# Fitting an antibody to a ribosomal L25p protein

How can an antibody cover greasy side chains without stranding the polar groups between them? This site on a ribosomal L25p family protein from Actinomycetaceae poses that problem, mixing hydrophobic residues with charges and exposed loop backbone. All structures and binding effects here come from computer models, not measurements.

Target: MADVIRLEATVRTDFGKGFARRSRMAGKVPAVVYGPNLAPVHVELPGHEVFMIVKNNRQATLSIAFDGKEQLAVIKDVQRHPVRRDILHVDLVAVEG

Starting antibody Fv: VH: EVQLVESGGGLVKPGGSLRLSCAASGFTLSSFAMNWVRQAPGKGLEWVGRINPKGLIVPTDYAAPVKGRFTISRDDSKNTLYLQMNSLKSEDTAVYYCTTVYKDLLTGKYFDYWGQGTLVTVSS VL: QSVLTQPPSVSGAPGQRVTISCTGSSSNIGRGLNVYWYQQLPGTAPKLIIYGKNNRPSGVPDRFSASKSGPSASLAITGLQAEDEADYYCQSAEIGSSLTLVFGTGTKVTVL

A model of the two together, with the target as the first chain:
Amino acid sequence: MADVIRLEATVRTDFGKGFARRSRMAGKVPAVVYGPNLAPVHVELPGHEVFMIVKNNRQATLSIAFDGKEQLAVIKDVQRHPVRRDILHVDLVAVEG
Amino acid sequence: EVQLVESGGGLVKPGGSLRLSCAASGFTLSSFAMNWVRQAPGKGLEWVGRINPKGLIVPTDYAAPVKGRFTISRDDSKNTLYLQMNSLKSEDTAVYYCTTVYKDLLTGKYFDYWGQGTLVTVSS
Amino acid sequence: QSVLTQPPSVSGAPGQRVTISCTGSSSNIGRGLNVYWYQQLPGTAPKLIIYGKNNRPSGVPDRFSASKSGPSASLAITGLQAEDEADYYCQSAEIGSSLTLVFGTGTKVTVL
């Protein structure tokens, strides 16, 4: 069994609180993949899979698949609603295996 | 044509302050993660800190020896990066570079931009 | 602050191969973060010669190559030429409570 969890992602073209909220209502979680020498890529991740990873294996290495590419990343930070606790956004830092 | 031009270096006494500028031309500074890197005379490269691109809600990161004393900022209207240096020490004596080494995953484009450096001397 | 360890100097005759080691840890290179290599000629700003695994920017000759294994990386220069005499630095990053960059201690390459 591979140690890397693969997530299908869609590159985001719309930003702002209204767009992020609509994405979450559609079952997606906004995220960013960035690095110290890497342009940020803003994506939408499948919300249920993200929830399960954060709950059960937050330290996992993820393979973020978008536009025919795959980028390894790790969770750096998870932003949650202060009352409801649902995941609002995930910050991912790119790594290479 | 891409250029990064640092300015504002000079001689300052310990405990003093100095503000460095890095003027960018040929690209939009706020689209890139920008770093300050310093090099003491005859010594190696040392990372100082990084400001993230506009729209990335991630805090500015600093190297431990300068955290709390140095502040990186950006003025998008002037396409200029700044380094505010307070409580300067002799150990801060160095040439200071603004730089970005940066890859765009979506396009595959690659960027390697360095300024010429500006010398800061902290001496009694 | 973390640092990547490099030999202070290496030397070789023209046409020879030299290698420069870059030893990190499980928190930087060993975590899978990329290793970048820079050449610095006297009196000039550093210039990137290797990025990612083993990619060369346009204009960097193919006699420069790099590899990494575990917490360590290596730069190789084959067909050593007089203009290769410079200081060389590796650079990686560390992921902790913050995302920091870490440079190597630097290596002076001397062409005999």

Numbering is sequential along each chain. Antibody residues are marked VH or VL, and unmarked residues belong to the target. Each mutant is compared with the parent sequence, the best design so far.

## 1. VH Pro53Thr + VH Lys103Leu

Q: VH Pro53 rests on Pro40, while VH Lys103 touches Leu38 and forms backbone hydrogen bonds with Asn37 and Ala39. What do threonine and leucine bring?

A: Predicted binding is stronger, and this becomes the parent sequence. Threonine only grazes Pro40, while leucine keeps the lysine's contacts. An uncharged side chain may better suit hydrophobic Leu38, though neither change is tested alone.

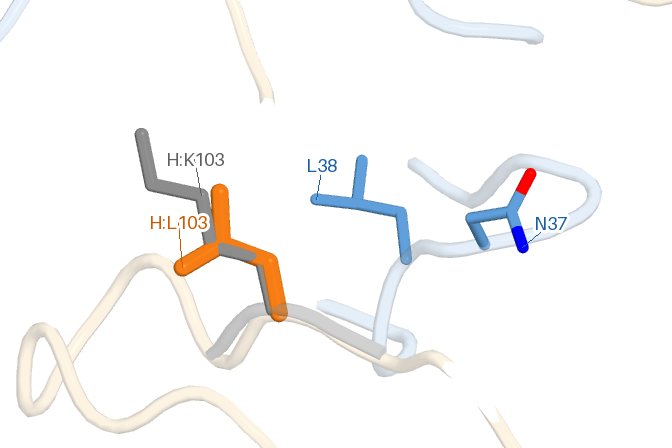
VH Lys103Leu, with the old side chain gray, the new one orange, and target Asn37 and Leu38 blue. The close-ups each come from a single predicted structure, whose polar contacts are dashed; a bond that most other predictions lack is treated as absent in the text.

## 2. VH Arg50Val + VH Gly55Gln

Q: VH Arg50 just reaches Pro36, and VH Gly55 brushes His42. What follows from changing both?

A: The pair is expected to reduce affinity and is dropped. Valine loses Pro36, and glutamine still only brushes His42. Such faint contacts leave the result largely unexplained.

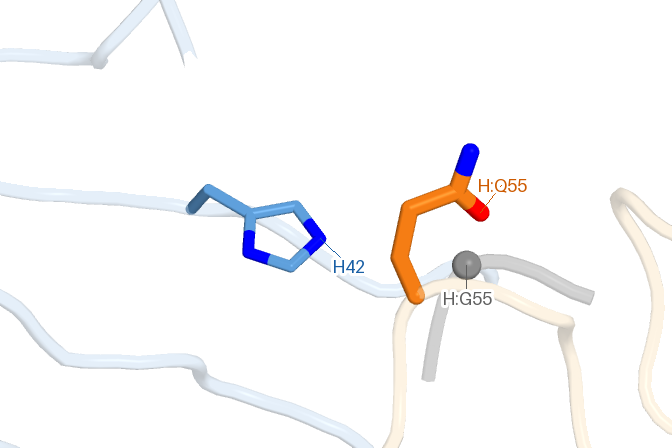
VH Gly55Gln beside target His42.

## 3. VL Ser98Asp + VL Leu101Ile

Q: VL Ser98 grazes Lys76, and VL Leu101 lies against Pro36. How do an acid and a differently branched chain fare?

A: They are predicted to be beneficial and are carried forward. Both positions keep similar contacts. Aspartate may attract Lys76 at a distance, but no salt bridge appears.

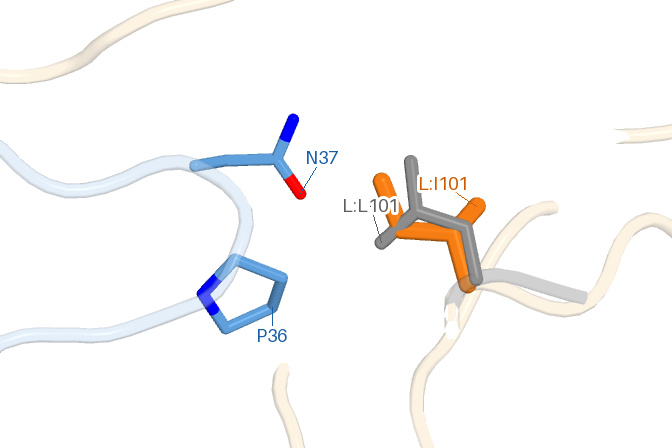
VL Leu101Ile beside target Pro36 and Asn37.

## 4. VH Arg50Asn + VL Ser97Asn

Q: VH Arg50 now leans on Pro36, and the VL Ser97 backbone hydrogen-bonds to Lys76. What does asparagine do at each?

A: Predicted binding is weaker, so the parent sequence stays. The backbone bond survives, but VH Asn50 misses Pro36. As in mutant 2, shortening the arginine may carry a cost.

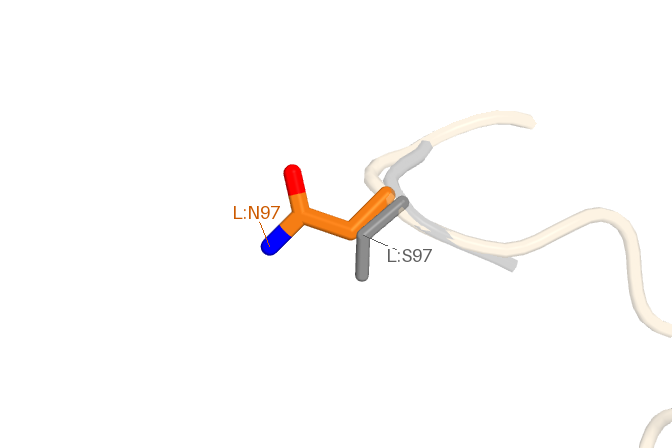
Close-up of VL Ser97Asn, with no target residue near enough to draw.

## 5. VH Leu106Tyr + VL Ile95Arg

Q: VH Leu106 nestles among Val11, Val41 and Phe66, and VL Ile95 touches Lys76 and Val93. How do larger, more polar residues compare?

A: They are predicted to be strongly deleterious and are discarded. Tyrosine retains only Val11, and arginine shifts to Val74. Lost hydrophobic packing is a likely cause.

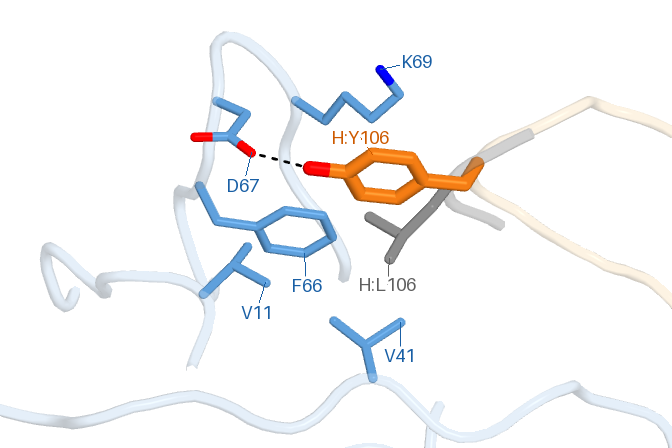
VH Leu106Tyr among target Val11, Val41 and Phe66.

## 6. VH Leu103Tyr + VH Asp104Tyr

Q: VH Leu103 touches Leu38 and bonds to the Asn37 and Ala39 backbone, while VH Asp104 meets Ala39. What difference do aromatic rings make?

A: The mutant is predicted to be neutral and is not kept. These contacts all persist, probably because backbone pairing here accepts varied side chains.

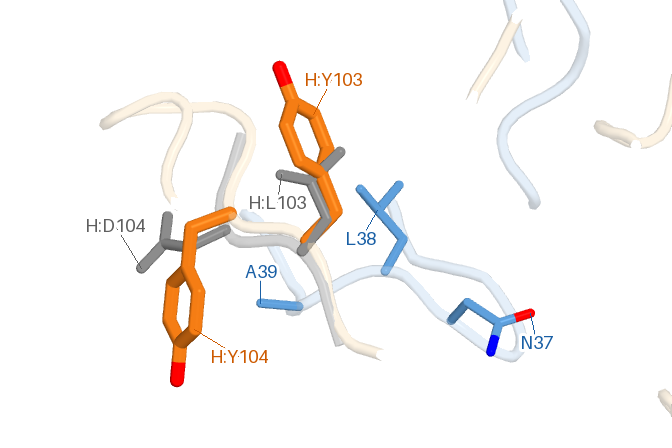
VH Leu103Tyr + VH Asp104Tyr along target Asn37, Leu38 and Ala39.

## 7. VH Tyr102Ser + VL Ile101Trp

Q: VH Tyr102 covers Leu38 and Ala39, and VL Ile101 meets Pro36. What if one shrinks while the other grows?

A: Predicted binding is much weaker, and the parent sequence stands. Serine only skims the target loop, while tryptophan reaches Pro36 and Asn37. Contacts also shift across CDR-H2, suggesting a disturbed fit that either change could cause.

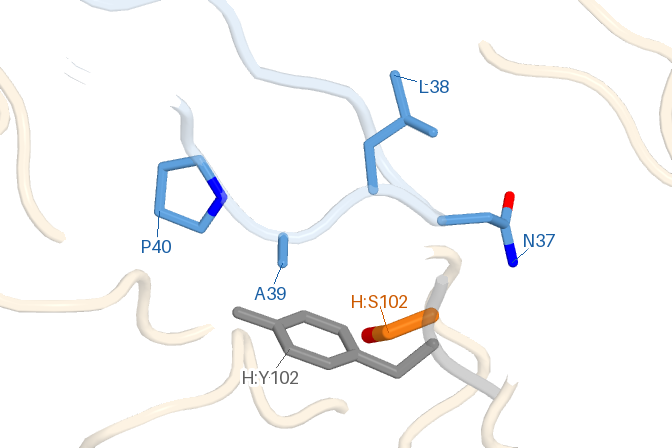
VH Tyr102Ser beside target Asn37 through Pro40.

## 8. VH Val58Lys + VH Tyr102Ser

Q: VH Val58 touches Tyr34, and VH Tyr102 covers Leu38 and Ala39. How does the same serine fare with a different partner?

A: This pair is expected to enhance affinity and joins the parent sequence. Serine hydrogen-bonds to the Ala39 backbone, VH Leu56 gains Asp91, and VH Ile57 gains Asp77. These gains may outweigh placing the new lysine near the like-charged Lys76. Suspicion in mutant 7 now falls on tryptophan.

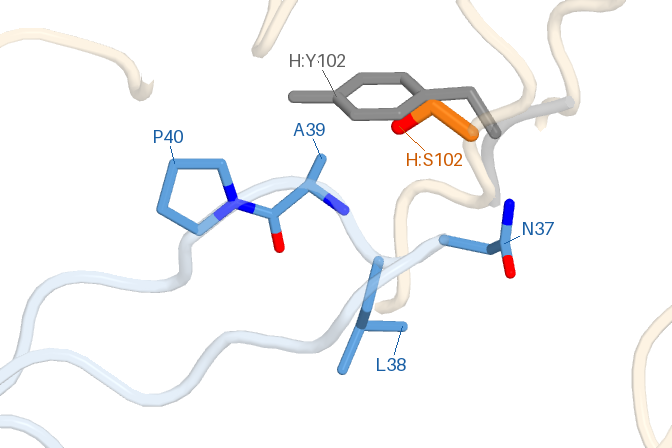
VH Tyr102Ser with target Asn37, Leu38, Ala39 and Pro40.

## 9. VH Gly55Val + VL Leu99Pro

Q: VH Gly55 now skims His89 and Asp91, while VL Leu99 spans Tyr34, Gly35, Pro36 and Val93. What do valine and proline do?

A: They are predicted to be deleterious and are dropped. Valine reaches His42, while proline touches only Lys76 and Val93. Releasing Tyr34 through Pro36 may cost more than a new salt bridge from VL Asp98 to Lys76 repays.

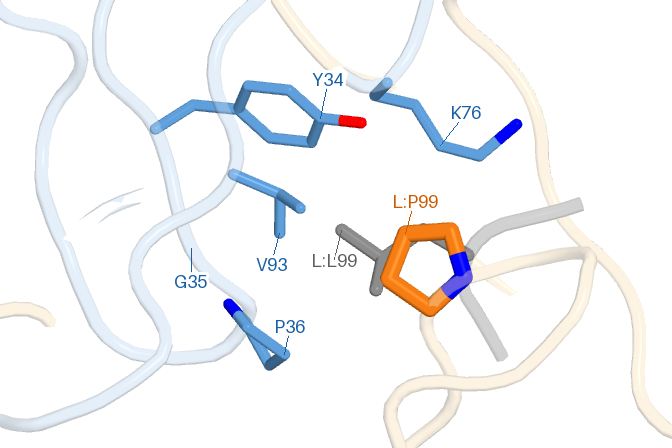
VL Leu99Pro with target Tyr34, Pro36, Lys76 and Val93.

## 10. VH Thr53Asp + VH Lys58Ile

Q: VH Thr53 touches Pro40, and VH Lys58 sits near Lys76. What comes of adding a negative charge and removing a positive one?

A: Predicted binding is weaker, leaving the parent sequence unchanged. Aspartate keeps Pro40, and isoleucine meets Tyr34 and Asp91. However, VH Leu56 loses Asp91 and VH Ile57 loses Asp77 and Val78, so relieving the repulsion may come at the neighbors' expense.

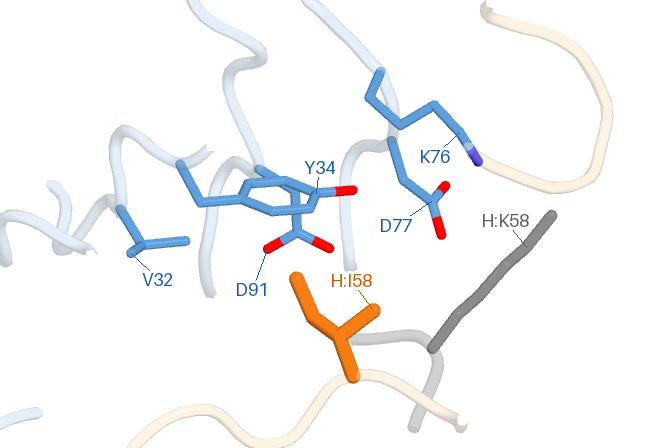
VH Lys58Ile near target Tyr34, Lys76, Asp77 and Asp91.

## 11. VH Ser102Gly + VL Tyr36Thr

Q: VH Ser102 bonds to the Ala39 backbone, and VL Tyr36 lies against Asn37. What happens when both shrink?

A: The predicted effect is neutral, and neither change is kept. The serine's bond disappears, but threonine hydrogen-bonds to Asn37 and VH Phe111 reaches Ala39, plausibly compensating.

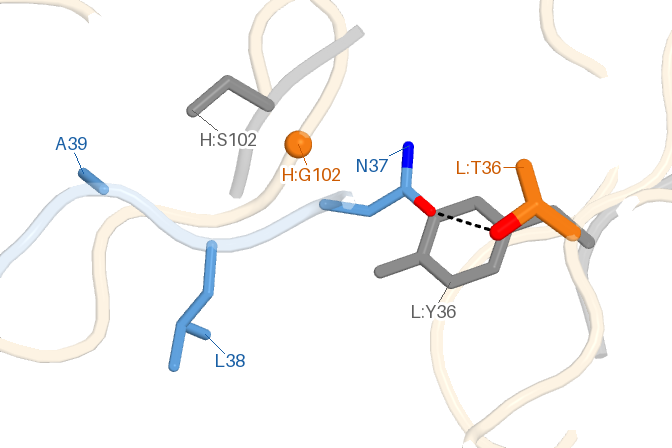
VH Ser102Gly + VL Tyr36Thr around target Asn37, Leu38 and Ala39.

## 12. VH Lys58Pro + VH Leu103Arg

Q: VH Lys58 neighbors Lys76, and VH Leu103 runs along Asn37 through Ala39. How do proline and arginine compare?

A: They are expected to reduce affinity sharply and are discarded. Arginine keeps the backbone bonds and forms a salt bridge with Glu96, but leaves Leu38. Proline makes no lasting contact, and its neighbors lose the same contacts as in mutant 10. The lost packing probably outweighs the bridge.

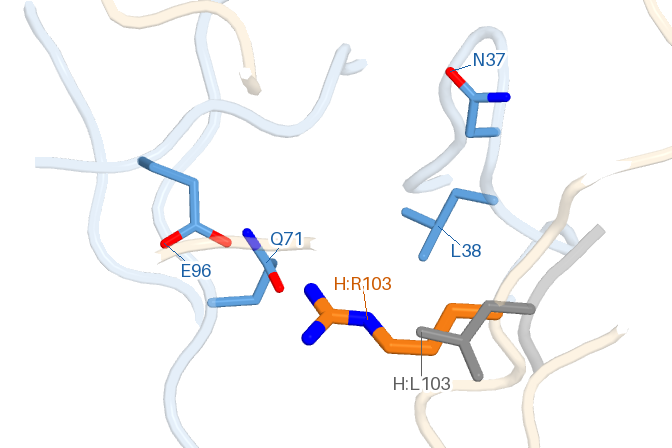
VH Leu103Arg with target Asn37, Leu38, Gln71 and Glu96.

## 13. VL Asp98Ser + VL Ile101Trp

Q: VL Asp98 grazes Lys76, and VL Ile101 rests on Pro36. What if the original serine returns alongside tryptophan?

A: The mutant is predicted to be strongly deleterious and is set aside. Tryptophan touches Pro36 and Asn37 and bonds to the Pro36 backbone, yet VH Ser102 loses its Ala39 bond. Together with mutant 7, this suggests the ring is too bulky.

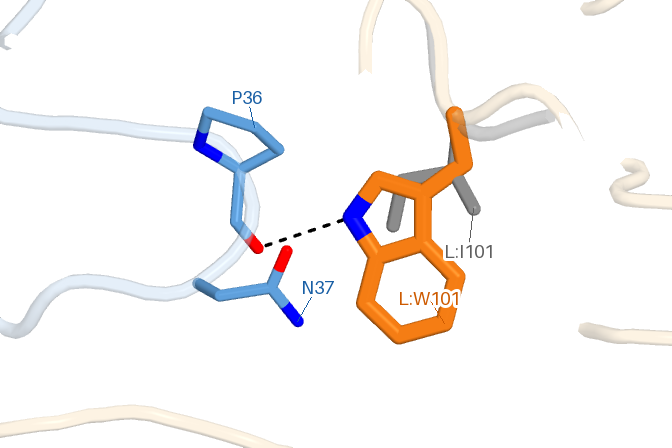
VL Ile101Trp beside target Pro36 and Asn37.

## 14. VL Tyr36Ile + VL Ile101Ala

Q: VL Tyr36 contacts Asn37, and VL Ile101 contacts Pro36. How do smaller aliphatic residues fare?

A: Predicted binding is about the same, so the parent sequence remains. Isoleucine holds Asn37, while alanine loses Pro36, which VH Arg50 now touches. VL position 101 seems to tolerate shrinking better than growing.

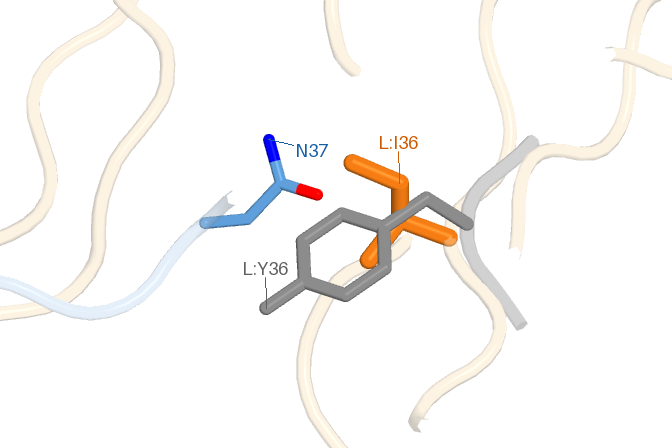
VL Tyr36Ile beside target Asn37.

## 15. VL Ile95Leu + VL Leu99Ile

Q: VL Ile95 touches Val93, as does VL Leu99, which also covers Tyr34 through Pro36. What does swapping these isomers do?

A: The swap is expected to reduce affinity and is not adopted. VL Leu95 moves to target Val95, while VL Ile99 gains Lys76 but loses Tyr34 and Gly35. Hydrogen bonds to Ala39 and Glu96 also vanish. Branching evidently shapes the modelled fit even at equal size.

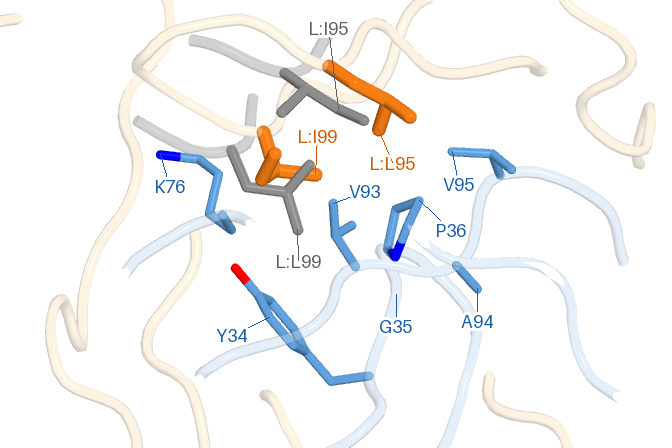
VL Ile95Leu + VL Leu99Ile near target Tyr34, Pro36, Val93 and Val95.

## 16. VH Gly55Ser + VL Leu99Ser

Q: VH Gly55 brushes His89 and Asp91, and VL Leu99 links Tyr34 through Pro36 with Val93. What does serine do at both?

A: Predicted binding is far weaker, and the parent sequence is retained. Both serines make only glancing contacts, and the bonds to Ala39 and Glu96 are again lost. As in mutants 9 and 15, removing the leucine is the likely cause.

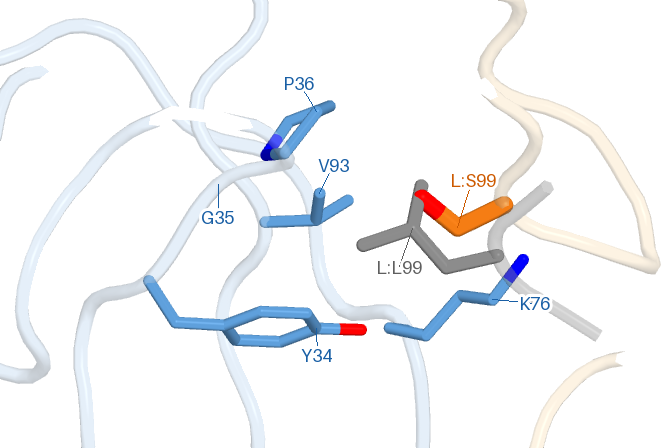
VL Leu99Ser with target Tyr34, Pro36, Lys76 and Val93.

## What this target wants

Mutant 8 is the best design, with much stronger predicted binding than the start and a confidently modelled interface. It carries VH Pro53Thr + VH Val58Lys + VH Tyr102Ser + VH Lys103Leu + VL Ser98Asp + VL Leu101Ile.

Final sequence: VH: EVQLVESGGGLVKPGGSLRLSCAASGFTLSSFAMNWVRQAPGKGLEWVGRINTKGLIKPTDYAAPVKGRFTISRDDSKNTLYLQMNSLKSEDTAVYYCTTVSLDLLTGKYFDYWGQGTLVTVSS VL: QSVLTQPPSVSGAPGQRVTISCTGSSSNIGRGLNVYWYQQLPGTAPKLIIYGKNNRPSGVPDRFSASKSGPSASLAITGLQAEDEADYYCQSAEIGSDLTIVFGTGTKVTVL

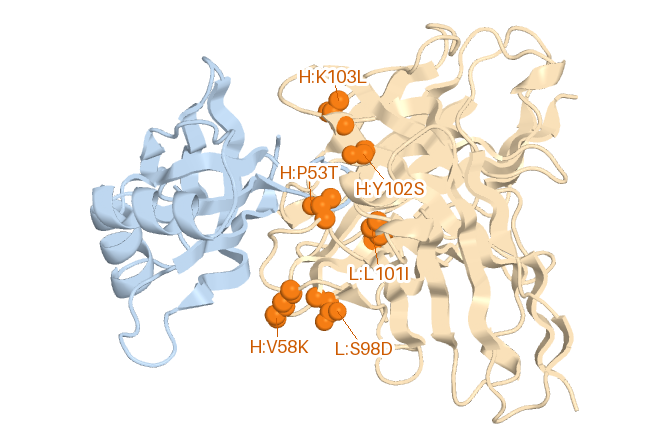
The final complex, with the target pale blue, the antibody pale orange and the changed side chains as orange spheres.

Because the changes come in pairs, preferences at single positions are inferences. The predictions favor gripping the target's Gly35 to Pro40 loop with both chains. VH Val101 and VH Leu103 supply backbone hydrogen bonds, and VH position 103 suits leucine or tyrosine against Leu38. Serine at VH position 102 adds a bond that appears replaceable.

Around that loop, the predictions favor well-shaped aliphatic residues: VL Leu99 across Tyr34, Pro36 and Val93, VL Ile95 on Val93, and VH Leu106 among Val11, Val41 and Phe66. They also favor keeping VH Arg50, VH Gly55 and VH Lys58, with VH Leu56 and VH Ile57 seated on the target's strands.

The changes to avoid are tryptophan at VL position 101, replacement of VL Leu99, and salt bridges gained at the expense of hydrophobic packing.